Designing a nanobody against the DUF3006 family protein of Indiicoccus explosivorum

Target sequence: MKSGKYTVDSIQDGIVKLLYRPDESIEEIIPIEEFPFEVPEGLIIEVRVKDGEAFLEPLYYETMKVEQRMKAKMDELKKRK

Starting nanobody, numbered sequentially: DVQLVESGGGLVNPGGSLRLSCAASGRTLSTIATGWFRQAPGKEREFVVAIGRGGITADAVSLEGRFTISRDNAKNTVYLQINSLRPEDTAVYYCASAEGPGYGRRPIEEVYDYWGQGTLVTVSS

Computed backbone of the complex, before any changes:
């Protein structure tokens, strides 16, 4: 898989779909039980590839900040409607 | 329940290497997630590296890949290889396991339910 940031796009029937953030046409499909951390929808994961091995880091604070921005935008839109 | 026993800690020189072991009983390690955490004096316990039941690894990027996890299913044992040791790596290292991370939003340190007693690694300064 490519180095960079991915978003957990969906989880269906125990299958996690990751979208590569620089190019969302690039997808990774991984069973949820493969992860050693929780993978909620919207989680941003940093992937680093070294010597053909991939290392994942869940970016909890970055995820929270993105979600807070999206919530604030939705709340603003609801007030205008 | 899972019982976890760490071993292999000790005093090492800066730049050296050390391998820690975590022997498990009560569950087969291939059916659970296993990870290593550490706690330096006066600091909160922090995540180091983990391996999922299918072999996906996660690590803390701040550790610059100096920490490698591996699993020997025949011995029901997980290893932590620590390379290029630095004085700031001095800590008690804990092995931990989780039955299965799910759809939740808990930080990784809250996902792990079973913990060993820890093994001390001291890197001389």
């Amino acid at each position: 898989m490519k180095s960079g940031k991915y978003t957990v796009d969906s989880i269906q029937d125990g299958i996690v779909k990751l979208l590569y953030r620089p190019d969302e046409s690039i997808e990774e499909i991984i069973p949820i039980e493969e992860f050693p951390f929780e993978v909620p929808e919207g989680l941003i994961i940093e992937v680093r590839v070294k010597d053909g091995e991939a290392f994942l880091e869940p970016l909890y604070y970055e995820t929270m900040k993105v979600e807070q921005r999206m919530k604030a935008k939705m709340d603003e839109l609801k007030k205008r409607k | 329940d899972v019982q976890l026993v760490e071993s292999g800690g000790g005093l090492v020189n800066p730049g050296g290497s050390l391998r820690l072991s975590c022997a498990a009983s009560g569950r087969t390690l291939s059916t659970i997630a296993t990870g290593w955490f550490r706690q330096a004096p006066g600091k909160e316990r922090e995540f180091v590296v983990a391996i999922g039941r299918g072999g996906i690894t996660a690590d803390a990027v701040s550790l610059e890949g100096r920490f490698t996890i591996s699993r020997d299913n025949a011995k029901n044992t997980v290893y932590l290889q620590i390379n290029s040791l630095r004085p700031e790596d001095t800590a008690v290292y804990y092995c931990a396991s989780a039955e299965g991370p799910g759809y939740g939003r808990r930080p990784i340190e809250e996902v792990y339910d079973y913990w060993g007693q820890g093994t001390l690694v001291t890197v001389s300064s």

All structures and binding effects here are computed estimates, untested by experiment.

1. Problem: Is predicted binding preserved, improved or reduced following the nanobody swaps R105K and P107N? Solution: Reduced. In CDR3, Arg105 forms a salt bridge with target Glu67 and hydrogen-bonds to the backbone of target Glu41, while Pro107 makes no lasting contact. The mutant cannot be placed reliably. Lysine's shorter reach or the loss of proline's rigidity could be responsible.

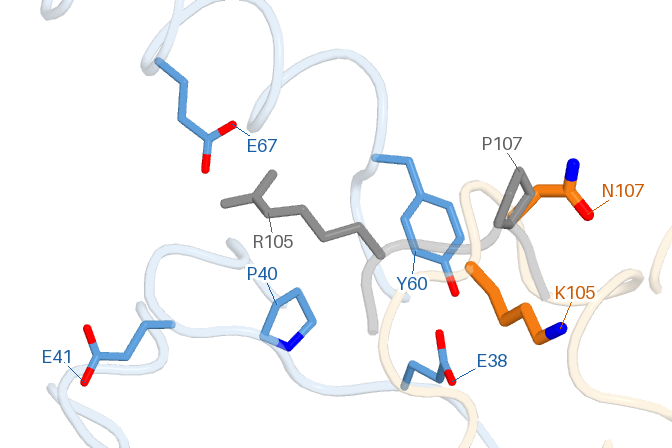
R105K and P107N overlaid on the parent's pose near target Glu41 and Glu67, with old side chains gray, new ones orange and target residues blue. In every panel, a dashed line is a polar contact in that particular model; the text counts only contacts that most of the models share.

2. Problem: Is the A58N mutant predicted to bind worse than the parent sequence? Solution: Yes, worse. Ala58 in CDR2 rests against target Phe37, and with asparagine the binding position becomes uncertain. A larger, polar group probably suits this aromatic neighbor poorly.

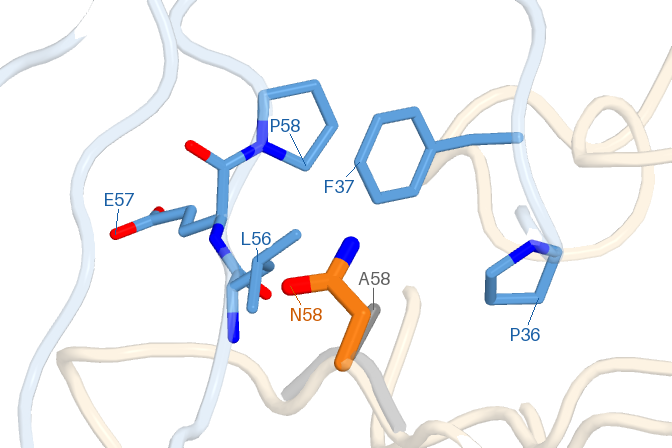
A58N overlaid on the parent's pose near target Phe37 and Leu56.

3. Problem: Might the G104A, I108T mutant be expected to bind more poorly? Solution: Yes, poorer binding is expected. In CDR3, Gly104 grazes target Glu38 to Pro40, and Ile108 covers target Phe37. No dependable complex emerges, perhaps because alanine restricts the loop or threonine offers less hydrophobic surface.

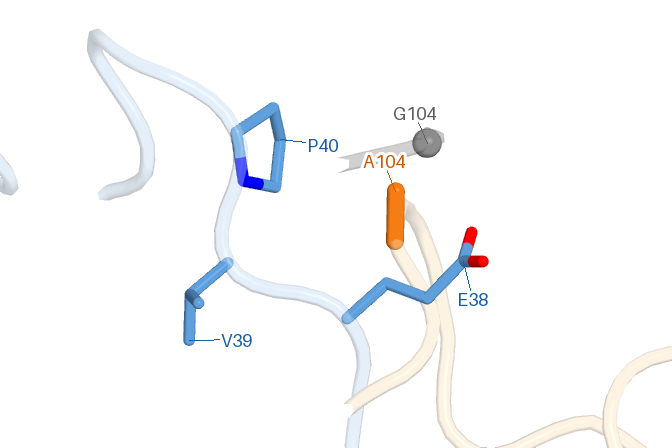
G104A overlaid on the parent's pose beside target Glu38, Val39 and Pro40.

4. Problem: Is predicted binding preserved, improved or reduced following T57I? Solution: Greatly improved. Thr57 in CDR2 hydrogen-bonds to the backbone of target Ala54. Isoleucine gives up that bond, keeps the backbone pairing with target Leu56 and lies against target Phe55. Covering this ring apparently outweighs both the lost bond and nanobody Ile56's lost contact with target Ile30. This mutant becomes the parent sequence.

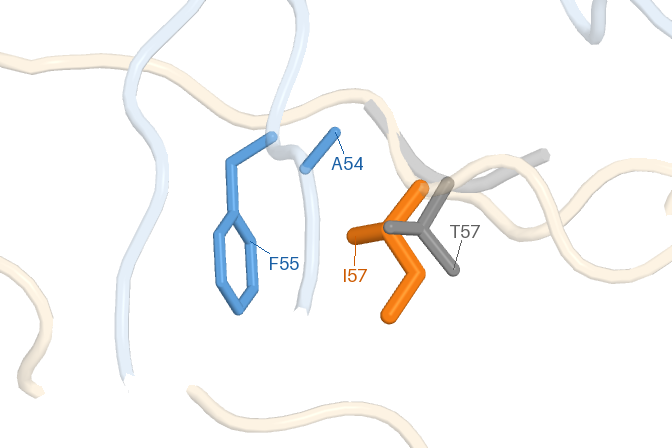
T57I beside target Ala54 and Phe55.

5. Problem: Is the I57V, V111I mutant predicted to bind worse than the parent sequence? Solution: Yes, worse. Val57 retains the contacts with target Phe55 and Leu56, while Ile111 in CDR3 adds target Phe37 to its contact with target Glu38. The contacts leave the decline unexplained, though the smaller valine may cover the ring less fully.

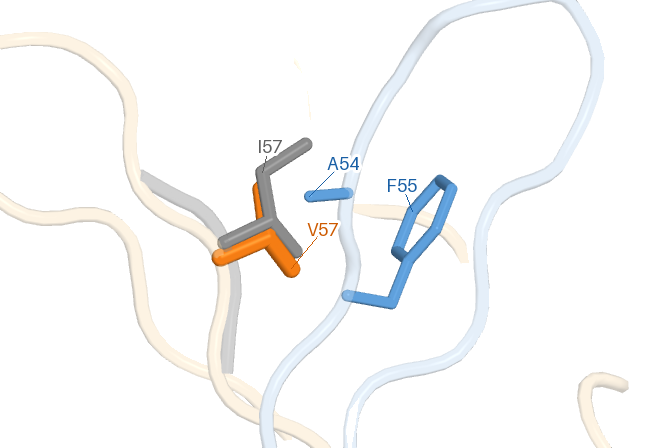
I57V beside target Ala54 and Phe55.

6. Problem: Might the Y103I mutant be expected to bind more poorly? Solution: No; binding should be similar. Like tyrosine, isoleucine at this CDR3 position meets target Ile11 and Ile32, so the aromatic ring seems dispensable. The parent sequence stays.

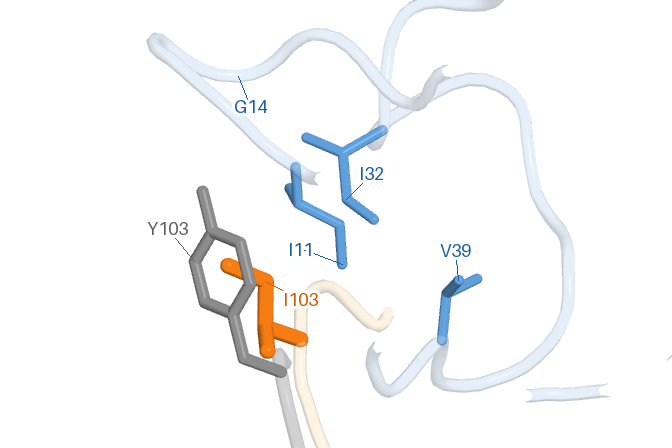
Y103I near target Ile11 and Ile32.

7. Problem: Is predicted binding preserved, improved or reduced following G54L? Solution: Greatly reduced. The backbone of Gly54 in CDR2 hydrogen-bonds to target Glu34, and the leucine mutant has no reliable placement. This spot may need glycine's small size or backbone freedom.

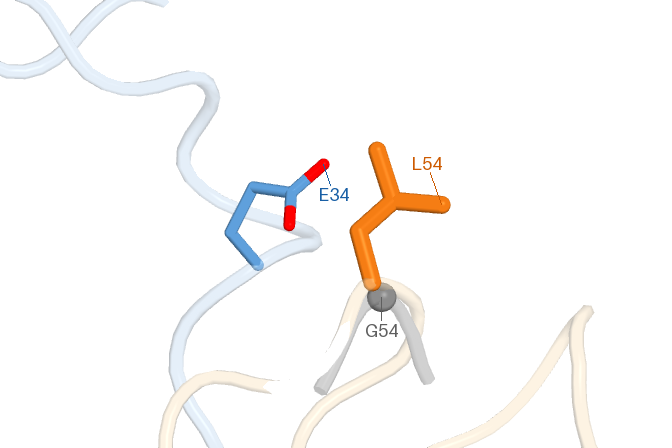
G54L beside target Glu34.

8. Problem: Is the G52Y, R106N mutant predicted to bind worse than the parent sequence? Solution: Yes, much worse. Gly52 in CDR2 skims target Glu34 and Pro36, and Arg106 in CDR3 forms a salt bridge with target Glu38. The modeled complex becomes uncertain. Tyrosine may crowd the interface, and neutral asparagine cannot supply the charge pair.

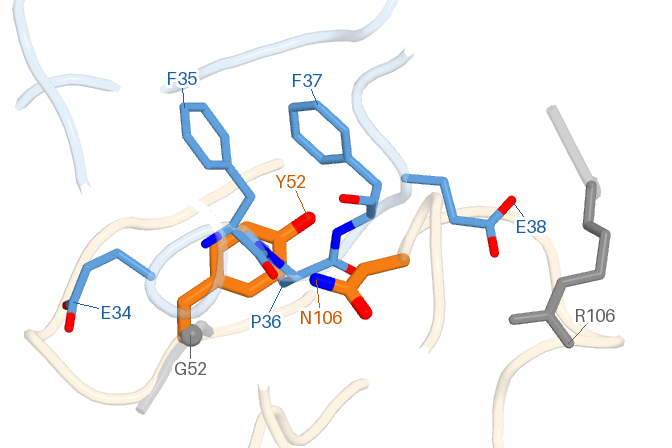
G52Y and R106N overlaid on the parent's pose near target Glu34, Pro36 and Glu38.

9. Problem: Might the Y112F mutant be expected to bind more poorly? Solution: Yes, poorer binding is expected. Tyr112 in CDR3 hydrogen-bonds to the backbone of target Pro36, whereas phenylalanine, lacking the hydroxyl, only brushes that residue. The missing bond is the likely cause, although nanobody Gly54 also loses its bond to target Glu34.

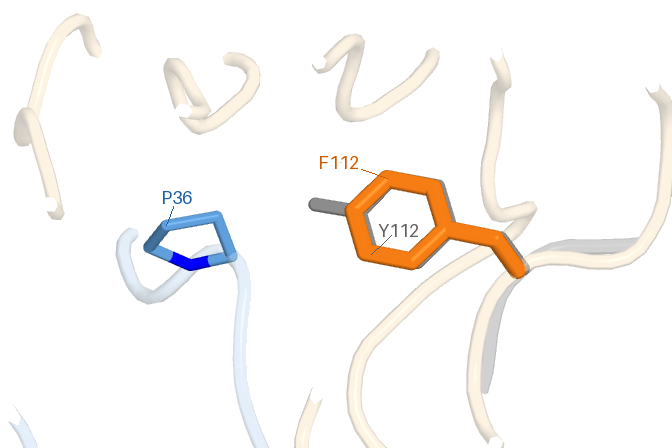
Y112F beside target Pro36.

10. Problem: Is predicted binding preserved, improved or reduced following I57M and Y112L? Solution: Greatly reduced. The mutant cannot be positioned with confidence. Leucine cannot make Tyr112's hydrogen bond to target Pro36, and flexible methionine may fit target Phe55 less snugly than Ile57.

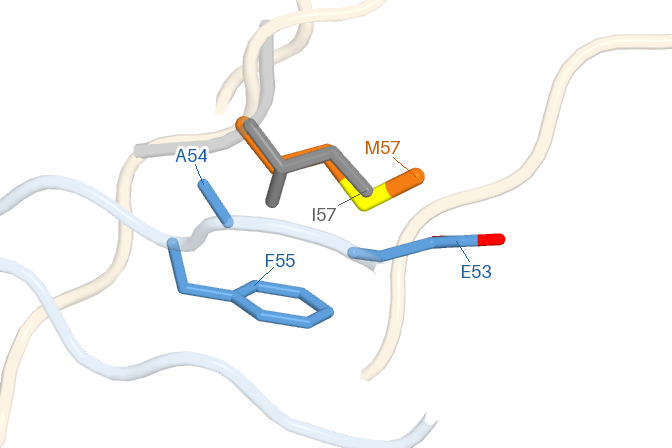
I57M near target Glu53, Ala54 and Phe55.

11. Problem: Is the Y103M mutant predicted to bind worse than the parent sequence? Solution: No, it is about equivalent. Methionine keeps the contact with target Ile11 but loses target Ile32, suggesting that the latter contact adds little. The parent sequence stays.

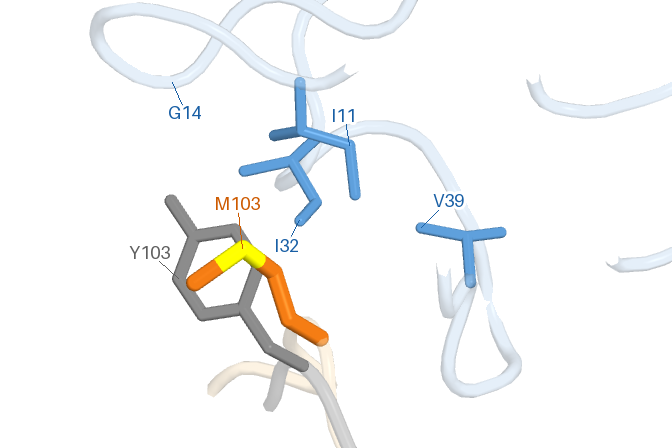
Y103M near target Ile11 and Ile32.

12. Problem: Might the I56F, D59E mutant be expected to bind more poorly? Solution: No; it should bind better. In CDR2, Phe56 keeps isoleucine's contacts with target Glu34 and Leu56 and trades target Pro36 for Met1, Ile30 and Ala54. Glu59 retains the salt bridge to target Arg48 and the contact with Phe55, but loses its backbone bond to target Leu56. Nanobody Ile57 gains a backbone bond to target Ala54. The larger ring may fill a mostly hydrophobic patch, though neither swap is tested alone. Both enter the parent sequence.

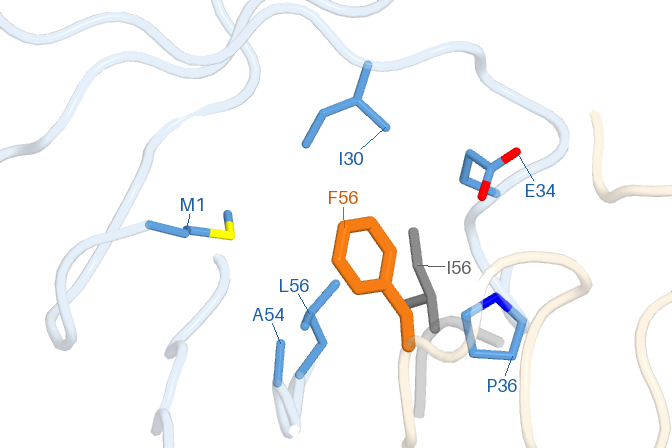
I56F among target Met1, Ile30, Ala54 and Leu56.

13. Problem: Is predicted binding preserved, improved or reduced following P101S? Solution: Roughly preserved. Pro101 in CDR3 lies along target Phe35 to Glu38, whereas serine hydrogen-bonds to the backbone of target Phe35 and Phe37. The new bonds seem to offset the lost packing. The parent sequence keeps proline.

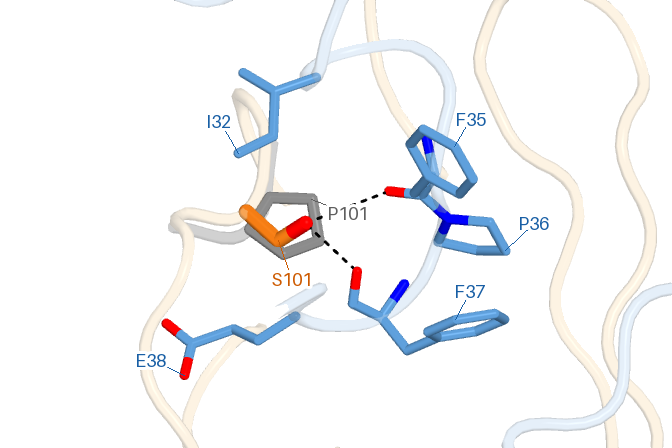
P101S near target Phe35 and Phe37.

14. Problem: Is the G104R, R106I mutant predicted to bind worse than the parent sequence? Solution: Yes, much worse. Arg104, replacing a glycine that makes little contact, takes over the salt bridge and backbone hydrogen bond to target Glu38, which Ile106 merely rests against. Nanobody Pro101 and Arg105 also lose contacts with target Glu38. Moving the charge apparently fails to preserve the loop's fit.

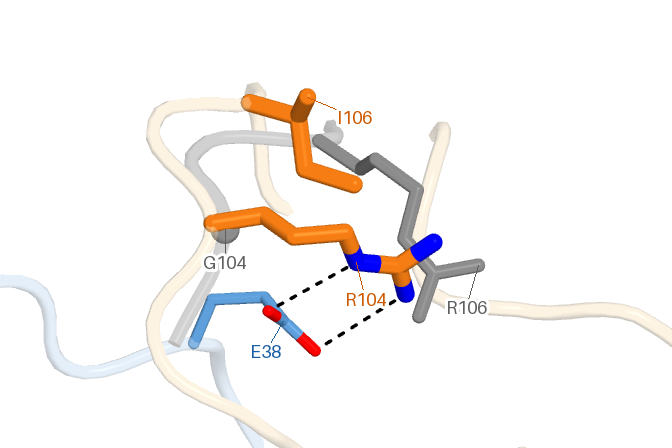
G104R and R106I beside target Glu38.

15. Problem: Might the I57F mutant be expected to bind more poorly? Solution: Yes, much poorer binding is expected. Phenylalanine keeps isoleucine's contacts with target Glu53 and Phe55 and its backbone bonds to target Ala54 and Leu56, while nanobody Phe56 loses touch with target Met1. That hardly explains so large a drop. Perhaps the ring is too bulky, or isoleucine's branched shape better supports strand pairing.

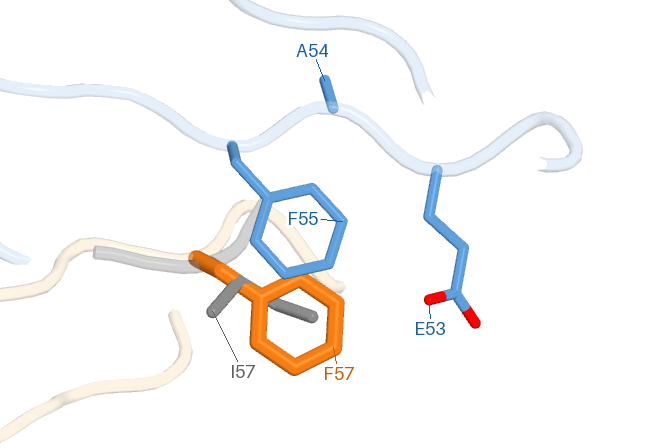
I57F near target Glu53, Ala54 and Phe55.

16. Problem: Is predicted binding preserved, improved or reduced following Y103G and V111I? Solution: Improved. Gly103 only grazes target Ile11 and Ile32, which tyrosine covered, while Ile111 reaches target Phe37 as well as Glu38. Nanobody Pro101 trades target Pro36 for Ile32, and nanobody Gly102 gains a backbone hydrogen bond to target Glu38. Glycine may let the loop settle closer, but V111I also appears in the poorer fifth mutant, and neither swap is isolated. Both enter the parent sequence.

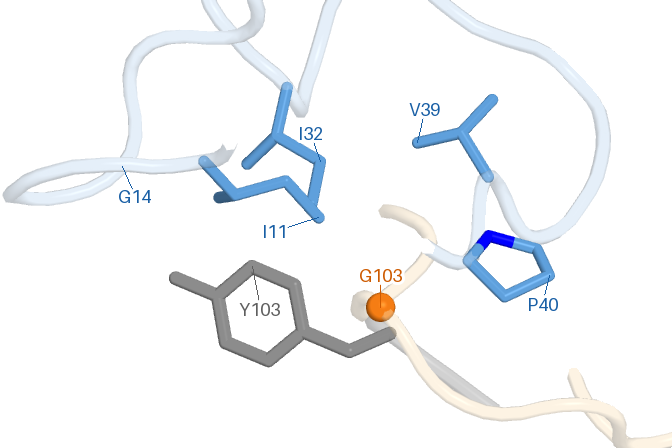
Y103G near target Ile11, Ile32 and Val39.

17. Problem: Is the G103N, G104K mutant predicted to bind worse than the parent sequence? Solution: Yes, worse. Asn103, like glycine, makes only glancing contacts. Lys104 gains a backbone hydrogen bond to target Glu38, but nanobody Arg105 and Arg106 lose theirs. Replacing both glycines may disturb the loop's shape.

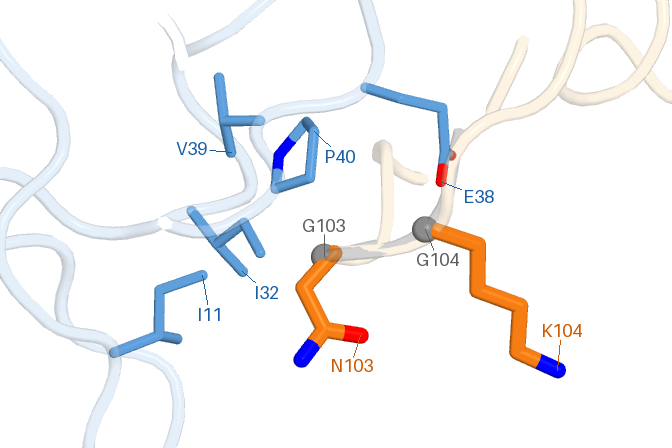
G103N and G104K near target Ile32 and Glu38.

The best design is the sixteenth mutant, carrying I56F, T57I, D59E, Y103G and V111I. It has a confidently modeled interface and is predicted to bind far better than the starting nanobody.

Final sequence: DVQLVESGGGLVNPGGSLRLSCAASGRTLSTIATGWFRQAPGKEREFVVAIGRGGFIAEAVSLEGRFTISRDNAKNTVYLQINSLRPEDTAVYYCASAEGPGGGRRPIEEIYDYWGQGTLVTVSS

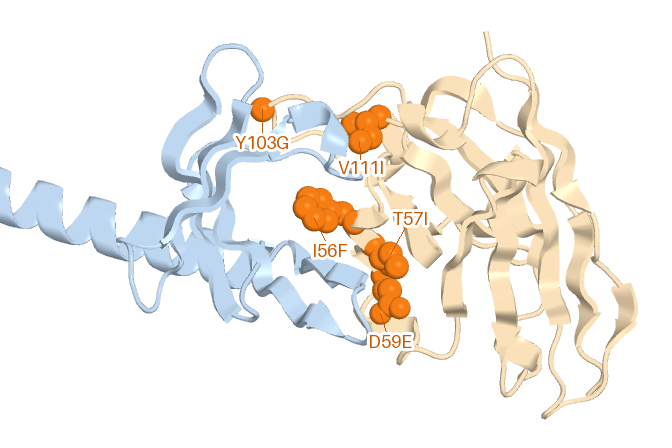
The final complex, with the target pale blue, the nanobody pale orange and side chains that differ from the start as orange spheres.

Against this target, the predictions favor a CDR2 that pairs with the strand from Ala54 to Leu56 and covers nearby hydrophobic residues. Isoleucine at nanobody position 57, against target Phe55, gives the clearest gain. Phe56, introduced together with Glu59, fits among target Met1, Ile30 and Leu56. Nonpolar Ala58, Ile108 and Ile111 surround target Phe37.

In CDR3, the predictions favor Arg105 and Arg106 opposite target Glu67 and Glu38, and the Tyr112 hydroxyl at the backbone of target Pro36. Position 101 accepts proline or serine, and position 103 needs no large side chain.

The models argue against phenylalanine at nanobody positions 57 and 112, asparagine at 58 and leucine at 54. Replacing Gly52, Gly104 or either CDR3 contact arginine also looks risky, though that evidence comes only from paired swaps.